Shaping a minibinder for a MarR family regulator

A phenylalanine, set among leucines and bordered by charged side chains, is the most distinctive residue of this largely helical site. It belongs to the target, a MarR family winged helix-turn-helix transcriptional regulator from Gammaproteobacteria.

Target sequence: MKKSDNTGGTENSPENEASFDNRDRLYEICLNRSLVLAARKIRTLYEERIKPLKINSSQLSLLFEVKLSRRLDAQHRYPTLSEVACSLDVIVSAVSHACKPLIRDSLIEIIADSQDRRIKRIGLTAHGENVLQSALTLLSELNGEIRTVIGDGEFENFMNMTVKICSGELSEKIFTAGYANKQKEDRL

Starting minibinder, 66 residues: MTLAERLKKNYSKEELRKMLPDYEAEAADDDDDDDDDGGEEARAERRFLAASLVNEIKQALKMKDQ

The predicted pose of the binder on its target:
């Protein structure tokens, strides 16, 4: 007697489909589930490596996005809450919630924009910069260990795949093929 | 808007291509800058940040090709 896990199956689509894992979506479910589980395993390695710094990987991702965004801004401004939320692909309230312990621990501060004080930006404190620097040193070592275990070529192929997915190239090609099948008209 | 999307919006394709070698050089072990202010940790941080920026710029360039 084999049930999918039920309950529902995947979180999202539960009930439309029934039953056993063979409602013909198994291939698509396996890809997404495999990526989710792989990301969780990598997150566990990262969290174990940065444990002495007393931050978790979500907090690290937020600090990192703040620093990257500032580095790429032409005026070197720190990002707004919305910009961080968009970069991390989460809703703004999740960023606000994640910021609270970081403010309490003095890793970040909220800064009013110099030209429009209603805009709030997230800045790193000196302590936040130091913690981020230490974390990135540890994770640089860990990434080297991962490359050694997986093999440089396989690691590089995997990272290229993530660029295709994150850039939207995969989605664009799938969408374009769907339009070509149904048709593609110039709406001139 | 993700960071790669901000780069796509804020910089032309040629500007992004011109930025890329500078960040690639920082990401490689090029050495030394003498910014040894934090010593090895500061250098490791700069290399890691630069590598991540290279990845974001490459994503932005692929978005412009779409």
């Amino acid at each position: 007697m084999k049930k999918s896990d039920n309950t529902g199956g995947t979180e999202n689509s539960p009930e439309n489909e029934a039953s056993f894992d063979n409602r013909d979506r198994l291939y698509e479910i396996c890809l997404n589930r495999s990526l989710v589980l792989a990301a969780r395993k990598i997150r566990t390695l990262y969290e174990e490596r940065i444990k002495p710094l007393k931050i978790n990987s979500s907090q690290l991702s937020l600090l990192f996005e703040v620093k990257l965004s500032r580095r790429l801004d032409a005026q070197h401004r720190y990002p707004t809450l919305s910009e961080v939320a968009c970069s991390l692909d989460v809703i703004v309230s999740a960023v606000s919630h994640a910021c609270k312990p970081l403010i309490r621990d003095s890793l970040i501060e909220i800064i009013a924009d110099s030209q429009d004080r209603r805009i709030k930006r997230i800045g790193l404190t000196a302590h936040g910069e130091n913690v981020l620097q230490s974390a990135l040193t540890l994770l640089s070592e860990l990434n080297g260990e991962i490359r050694t275990v997986i093999g440089d070529g396989e690691f590089e192929n995997f990272m290229n795949m993530t660029v295709k997915i994150c850039s939207g190239e995969l989605s664009e090609k799938i969408f374009t093929a769907g339009y070509a099948n149904k048709q593609k008209e110039d709406r001139l | 808007m993700t960071l790669a999307e901000r780069l796509k919006k804020n910089y032309s394709k040629e500007e992004l291509r011109k930025m890329l070698p500078d960040y690639e050089a920082e990401a490689a072990d090029d050495d030394d800058d003498d910014d040894d202010d934090g010593g090895e940790e500061a250098r490791a941080e700069r290399r890691f940040l630069a590598a991540s920026l290279v990845n974001e710029i490459k994503q932005a360039l692929k978005m412009k090709d779409q």

The structures are computed, and every binding outcome is a prediction from a modeled interface rather than a measurement. Each variant is built on and compared with the working design, the best one so far.

With T2N, predicted affinity stays about where it starts. In the binder's opening loop, threonine grazes target C86 and S87, while asparagine rests against C86. The closer contact brings no clear benefit, so T2 stays.

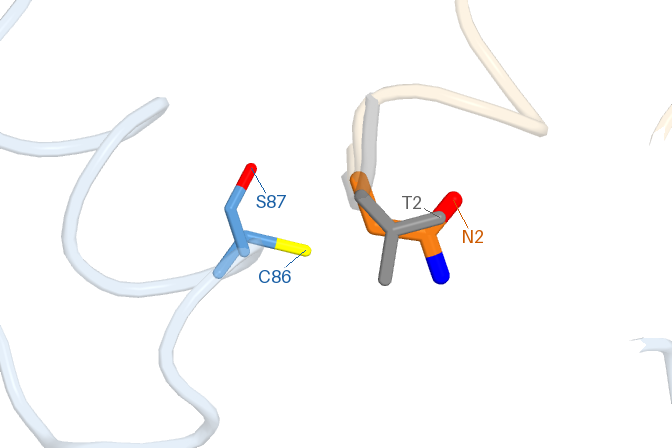
T2N beside target C86 and S87, with the old side chain gray, the new one orange and target residues blue. Throughout, dashed lines are the polar contacts of just the one model drawn; a bond that most other predictions lack is treated as absent in the text.

The E26Q/Q59T variant is expected to bind on par with the working design. On binder helix 2, glutamine replaces a salt bridge to target R71 with a hydrogen bond. On helix 3, position 59 shifts from target V163 and C166 to C166 and S167. Neither change is kept.

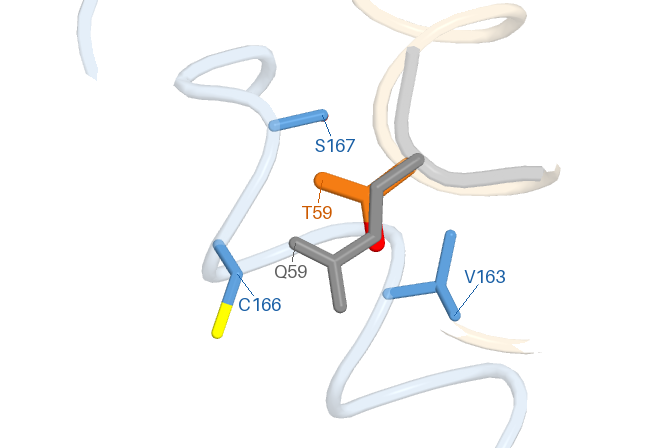
Q59T near target V163, C166 and S167.

Swap in S52G and predicted binding is about the same. This helix 3 serine lies against target F64 and L68, which glycine hardly reaches. The contact seems to matter little, and S52 remains.

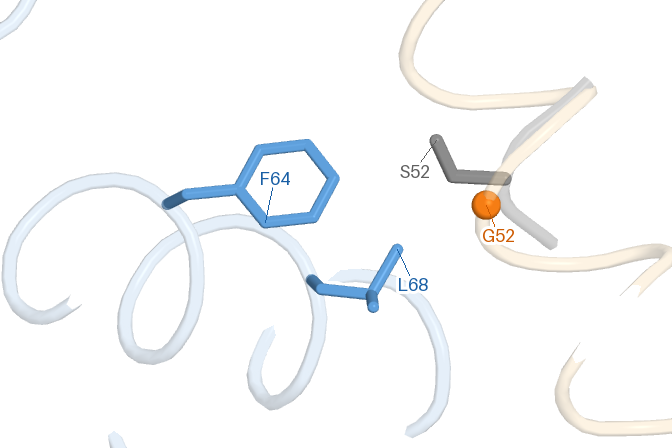
S52G facing target F64 and L68.

Modeling places A44I above the working design. The helix 3 alanine touches target T137, and isoleucine extends to S140 as well, plausibly covering more of that target helix. A few contacts elsewhere slip, but binder E45 now lies against target K67. A44I carries forward.

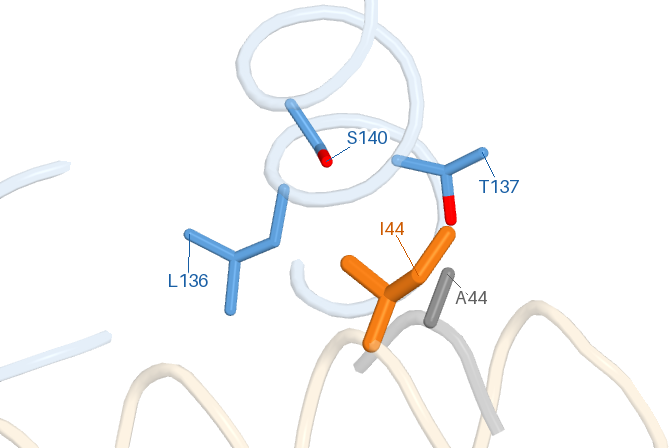
A44I beside target L136, T137 and S140.

Against the target, I44T/E45D makes for a far worse predicted binder, with no reliable bound arrangement. Threonine shrinks the nonpolar surface that meets target T137 and S140. Aspartate may be too short to keep glutamate's salt bridge to target K67 and hydrogen bond to Q133. Either change could be responsible.

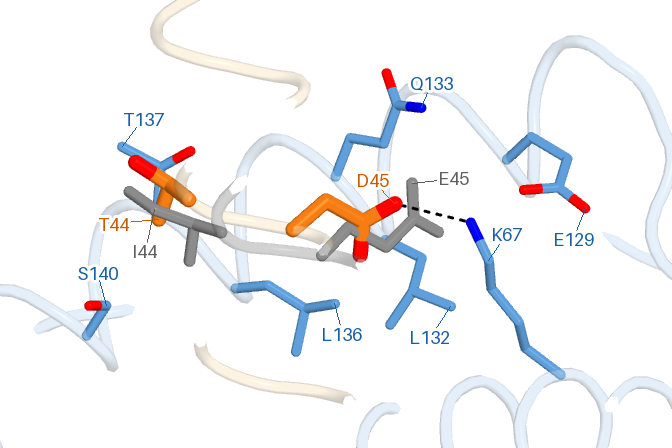
I44T/E45D near target K67, Q133, T137 and S140.

With L49I, predicted affinity falls. On helix 3, isoleucine keeps leucine's contacts with target F64, K67 and L68 and adds L136. However, binder I44 loses target S140, and binder R6 loses its salt bridge to target E83. Branching nearer the backbone may shift the overall fit.

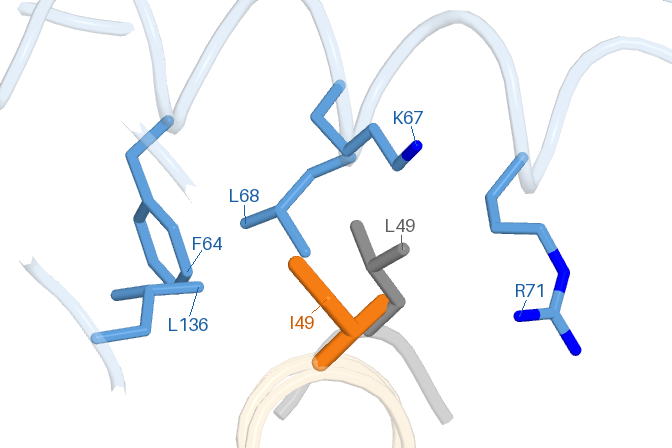
L49I among target F64, K67, L68 and L136.

The L49A variant is expected to bind far more weakly, and it cannot be placed on the target with confidence. A methyl group presumably cannot fill the space leucine occupies against target F64, L68 and the hydrocarbon stem of K67. L49 stays.

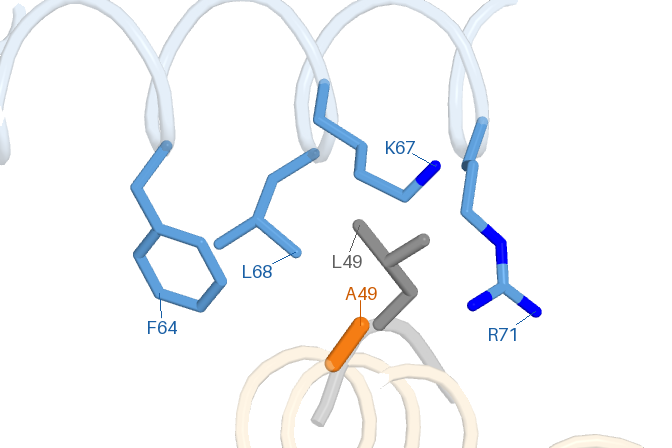
L49A near target F64, K67 and L68.

Swap in F48M and the binder ends up weaker in the model. Phenylalanine on helix 3 spans target F64, L136 and S140, while methionine keeps only L136. A flexible chain appears to be a poor substitute for a broad ring bridging two target helices.

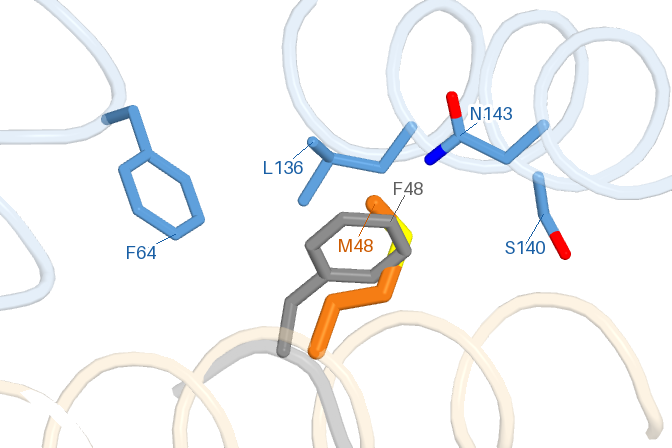
F48M beside target F64, L136 and S140.

The prediction puts E26L far below the working design, with no dependable placement. Leucine cannot form glutamate's salt bridge to target R71. Since the earlier variant with a hydrogen-bonding glutamine holds level, that arginine seems to need a polar partner, though not necessarily a charged one.

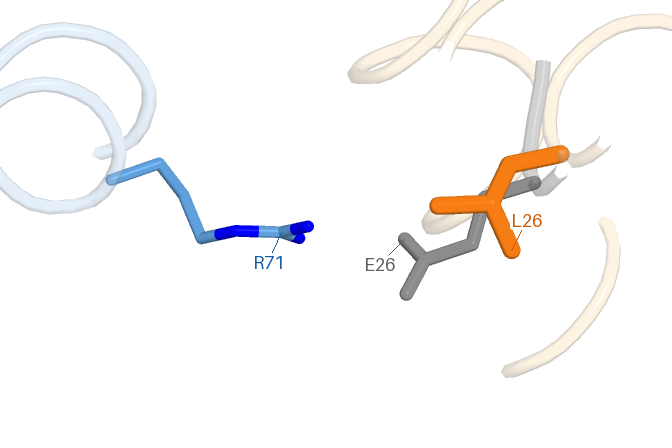
E26L next to target R71.

R6N makes for a much worse binder in the model, and its position on the target becomes uncertain. From helix 1, arginine hydrogen-bonds to target S69 and forms a salt bridge with E83. Asparagine lacks the charge and probably the reach to do both.

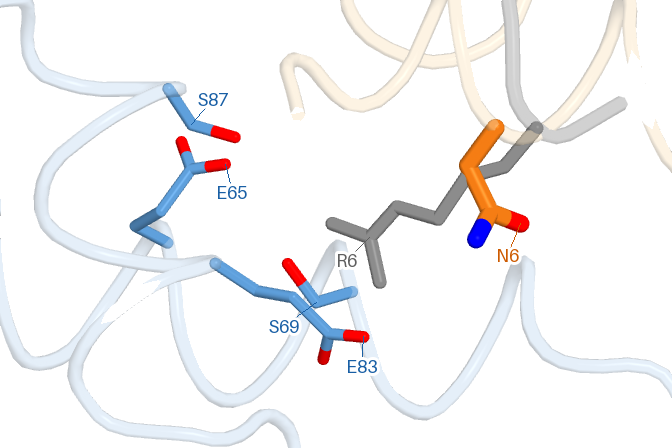
R6N near target S69 and E83.

With F48V, predicted affinity drops sharply and no convincing complex emerges. Valine is smaller than methionine and less suited to a helix. Together, the two results suggest that the surface around target F64 and L136 needs a large side chain.

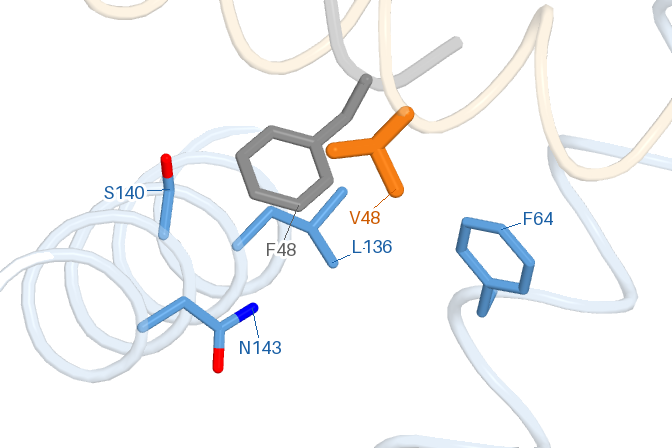
F48V facing target F64, L136 and S140.

The K62V variant is expected to match the working design. Late in helix 3, a salt bridge to target E169 gives way to packing against S167 and E169. The trade looks even, and K62 stays.

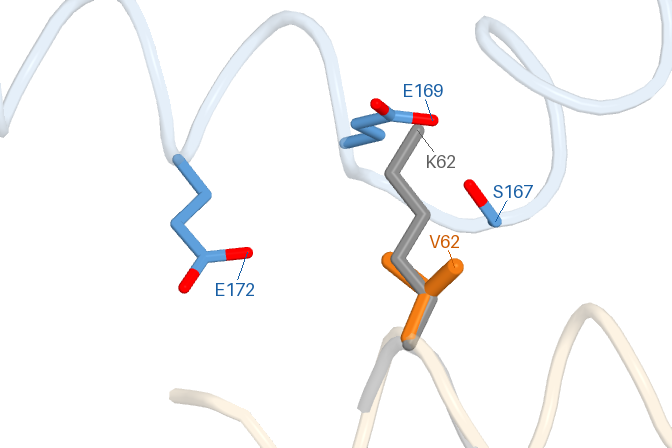
K62V near target S167, E169 and E172, with the old binder laid onto the new pose.

Swap in E41P/F48W and the binder ends up stronger by prediction. Tryptophan keeps target F64 and L136 and exchanges S140 for the nonpolar L139, which fits a preference for large rings. Early in helix 3, where proline is more easily accommodated, P41 keeps target Q133 but loses T137. Neither change is tested alone, and both carry forward.

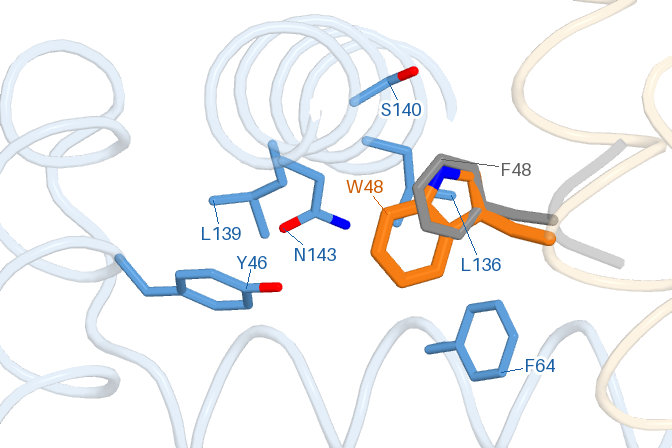
F48W among target F64, L136, L139 and S140.

Modeling places R6K/I44M far below the new working design. Arginine here hydrogen-bonds to target S69 and pairs with D73, whereas lysine only brushes E83. Methionine touches target T137, as isoleucine does. The lost polar contacts echo R6N and are the likelier cause, though I44M may contribute.

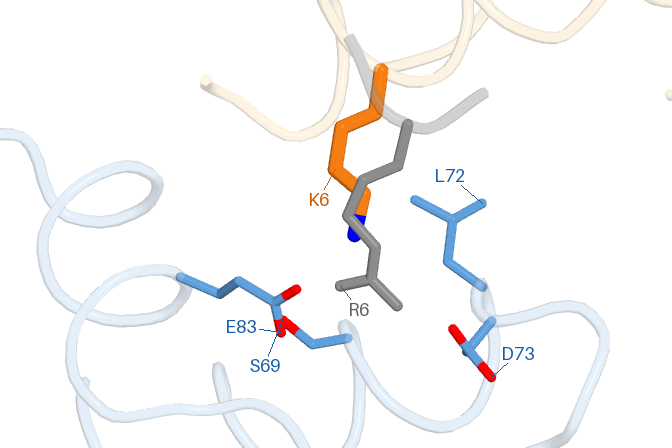
R6K near target S69, D73 and E83.

Against the target, L53A makes for a far better predicted binder. The helix 3 leucine touches target L68, R71 and L72, while alanine keeps only L72. Elsewhere, binder T2 gains target S87, and binder Y11 settles against target A74 and hydrogen-bonds to its backbone. Removing bulk may let the surrounding surfaces fit more closely. L53A carries forward.

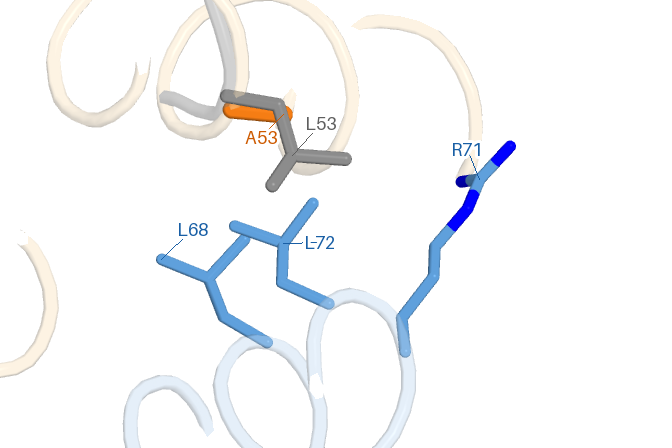
L53A beside target L68, R71 and L72.

With L7V/I57V, predicted affinity holds level. On helix 1, valine preserves leucine's contact with target L72. On helix 3, V57 just grazes that same residue, where I57 has no steady contact. Neither change is kept.

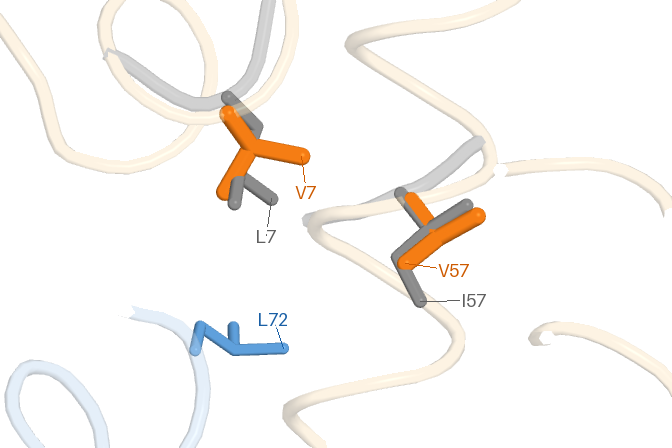
L7V/I57V around target L72.

The L3K/L49Q variant is expected to bind far more weakly. On helix 1, lysine keeps leucine's packing against target L68 and L72, loses S69 and adds a salt bridge to E65. Binder Q49 keeps leucine's neighbors and adds hydrogen bonds to the backbone of target F64 and L68. Meanwhile, binder T2 loses target C86 and S87, and binder R6 loses its bond to target S69. The new bonds may not repay the cost of burying polar groups, though the two changes cannot be judged separately.

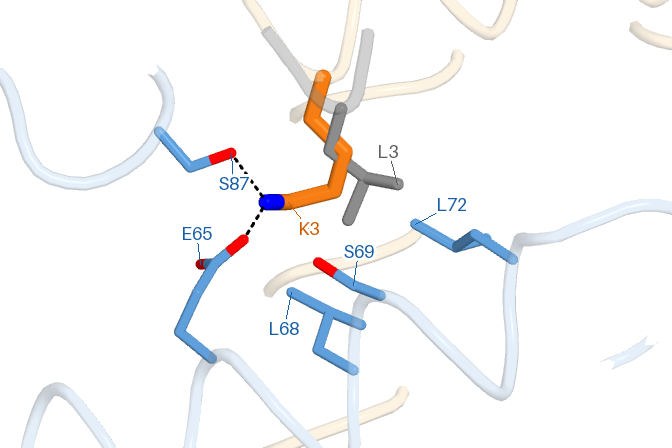
L3K among target E65, L68, S69, L72 and S87.

The best design overall is E41P/A44I/F48W/L53A. It is predicted to bind far better than the start, and its interface is modeled with confidence.

Final sequence: MTLAERLKKNYSKEELRKMLPDYEAEAADDDDDDDDDGGEPARIERRWLAASAVNEIKQALKMKDQ

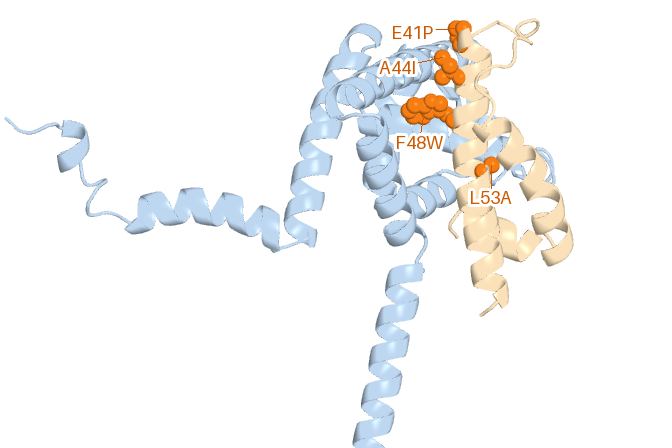
The final complex, with the target pale blue, the binder pale orange and the side chains that differ from the start as orange spheres.

For this target, the predictions favor a nonpolar center on binder helix 3: a large aromatic at 48 against target F64, L136 and L139, leucine at 49 against target F64, K67 and L68, and isoleucine at 44 along target T137 and S140. Binder position 53 does better with a small alanine, despite making fewer contacts itself.

Around that center, they favor arginine at binder position 6 for target S69 and nearby acidic residues, and a hydrogen-bond acceptor at 26 for target R71. Binder L3, P41 and E45 look worth keeping, although the evidence comes only from paired changes. Binder positions 2, 7, 52, 57, 59 and 62 tolerate the substitutions tried. The predictions argue against shrinking 48 or 49, shortening 6, making 26 nonpolar, or making 3 and 49 polar together, even when new hydrogen bonds appear.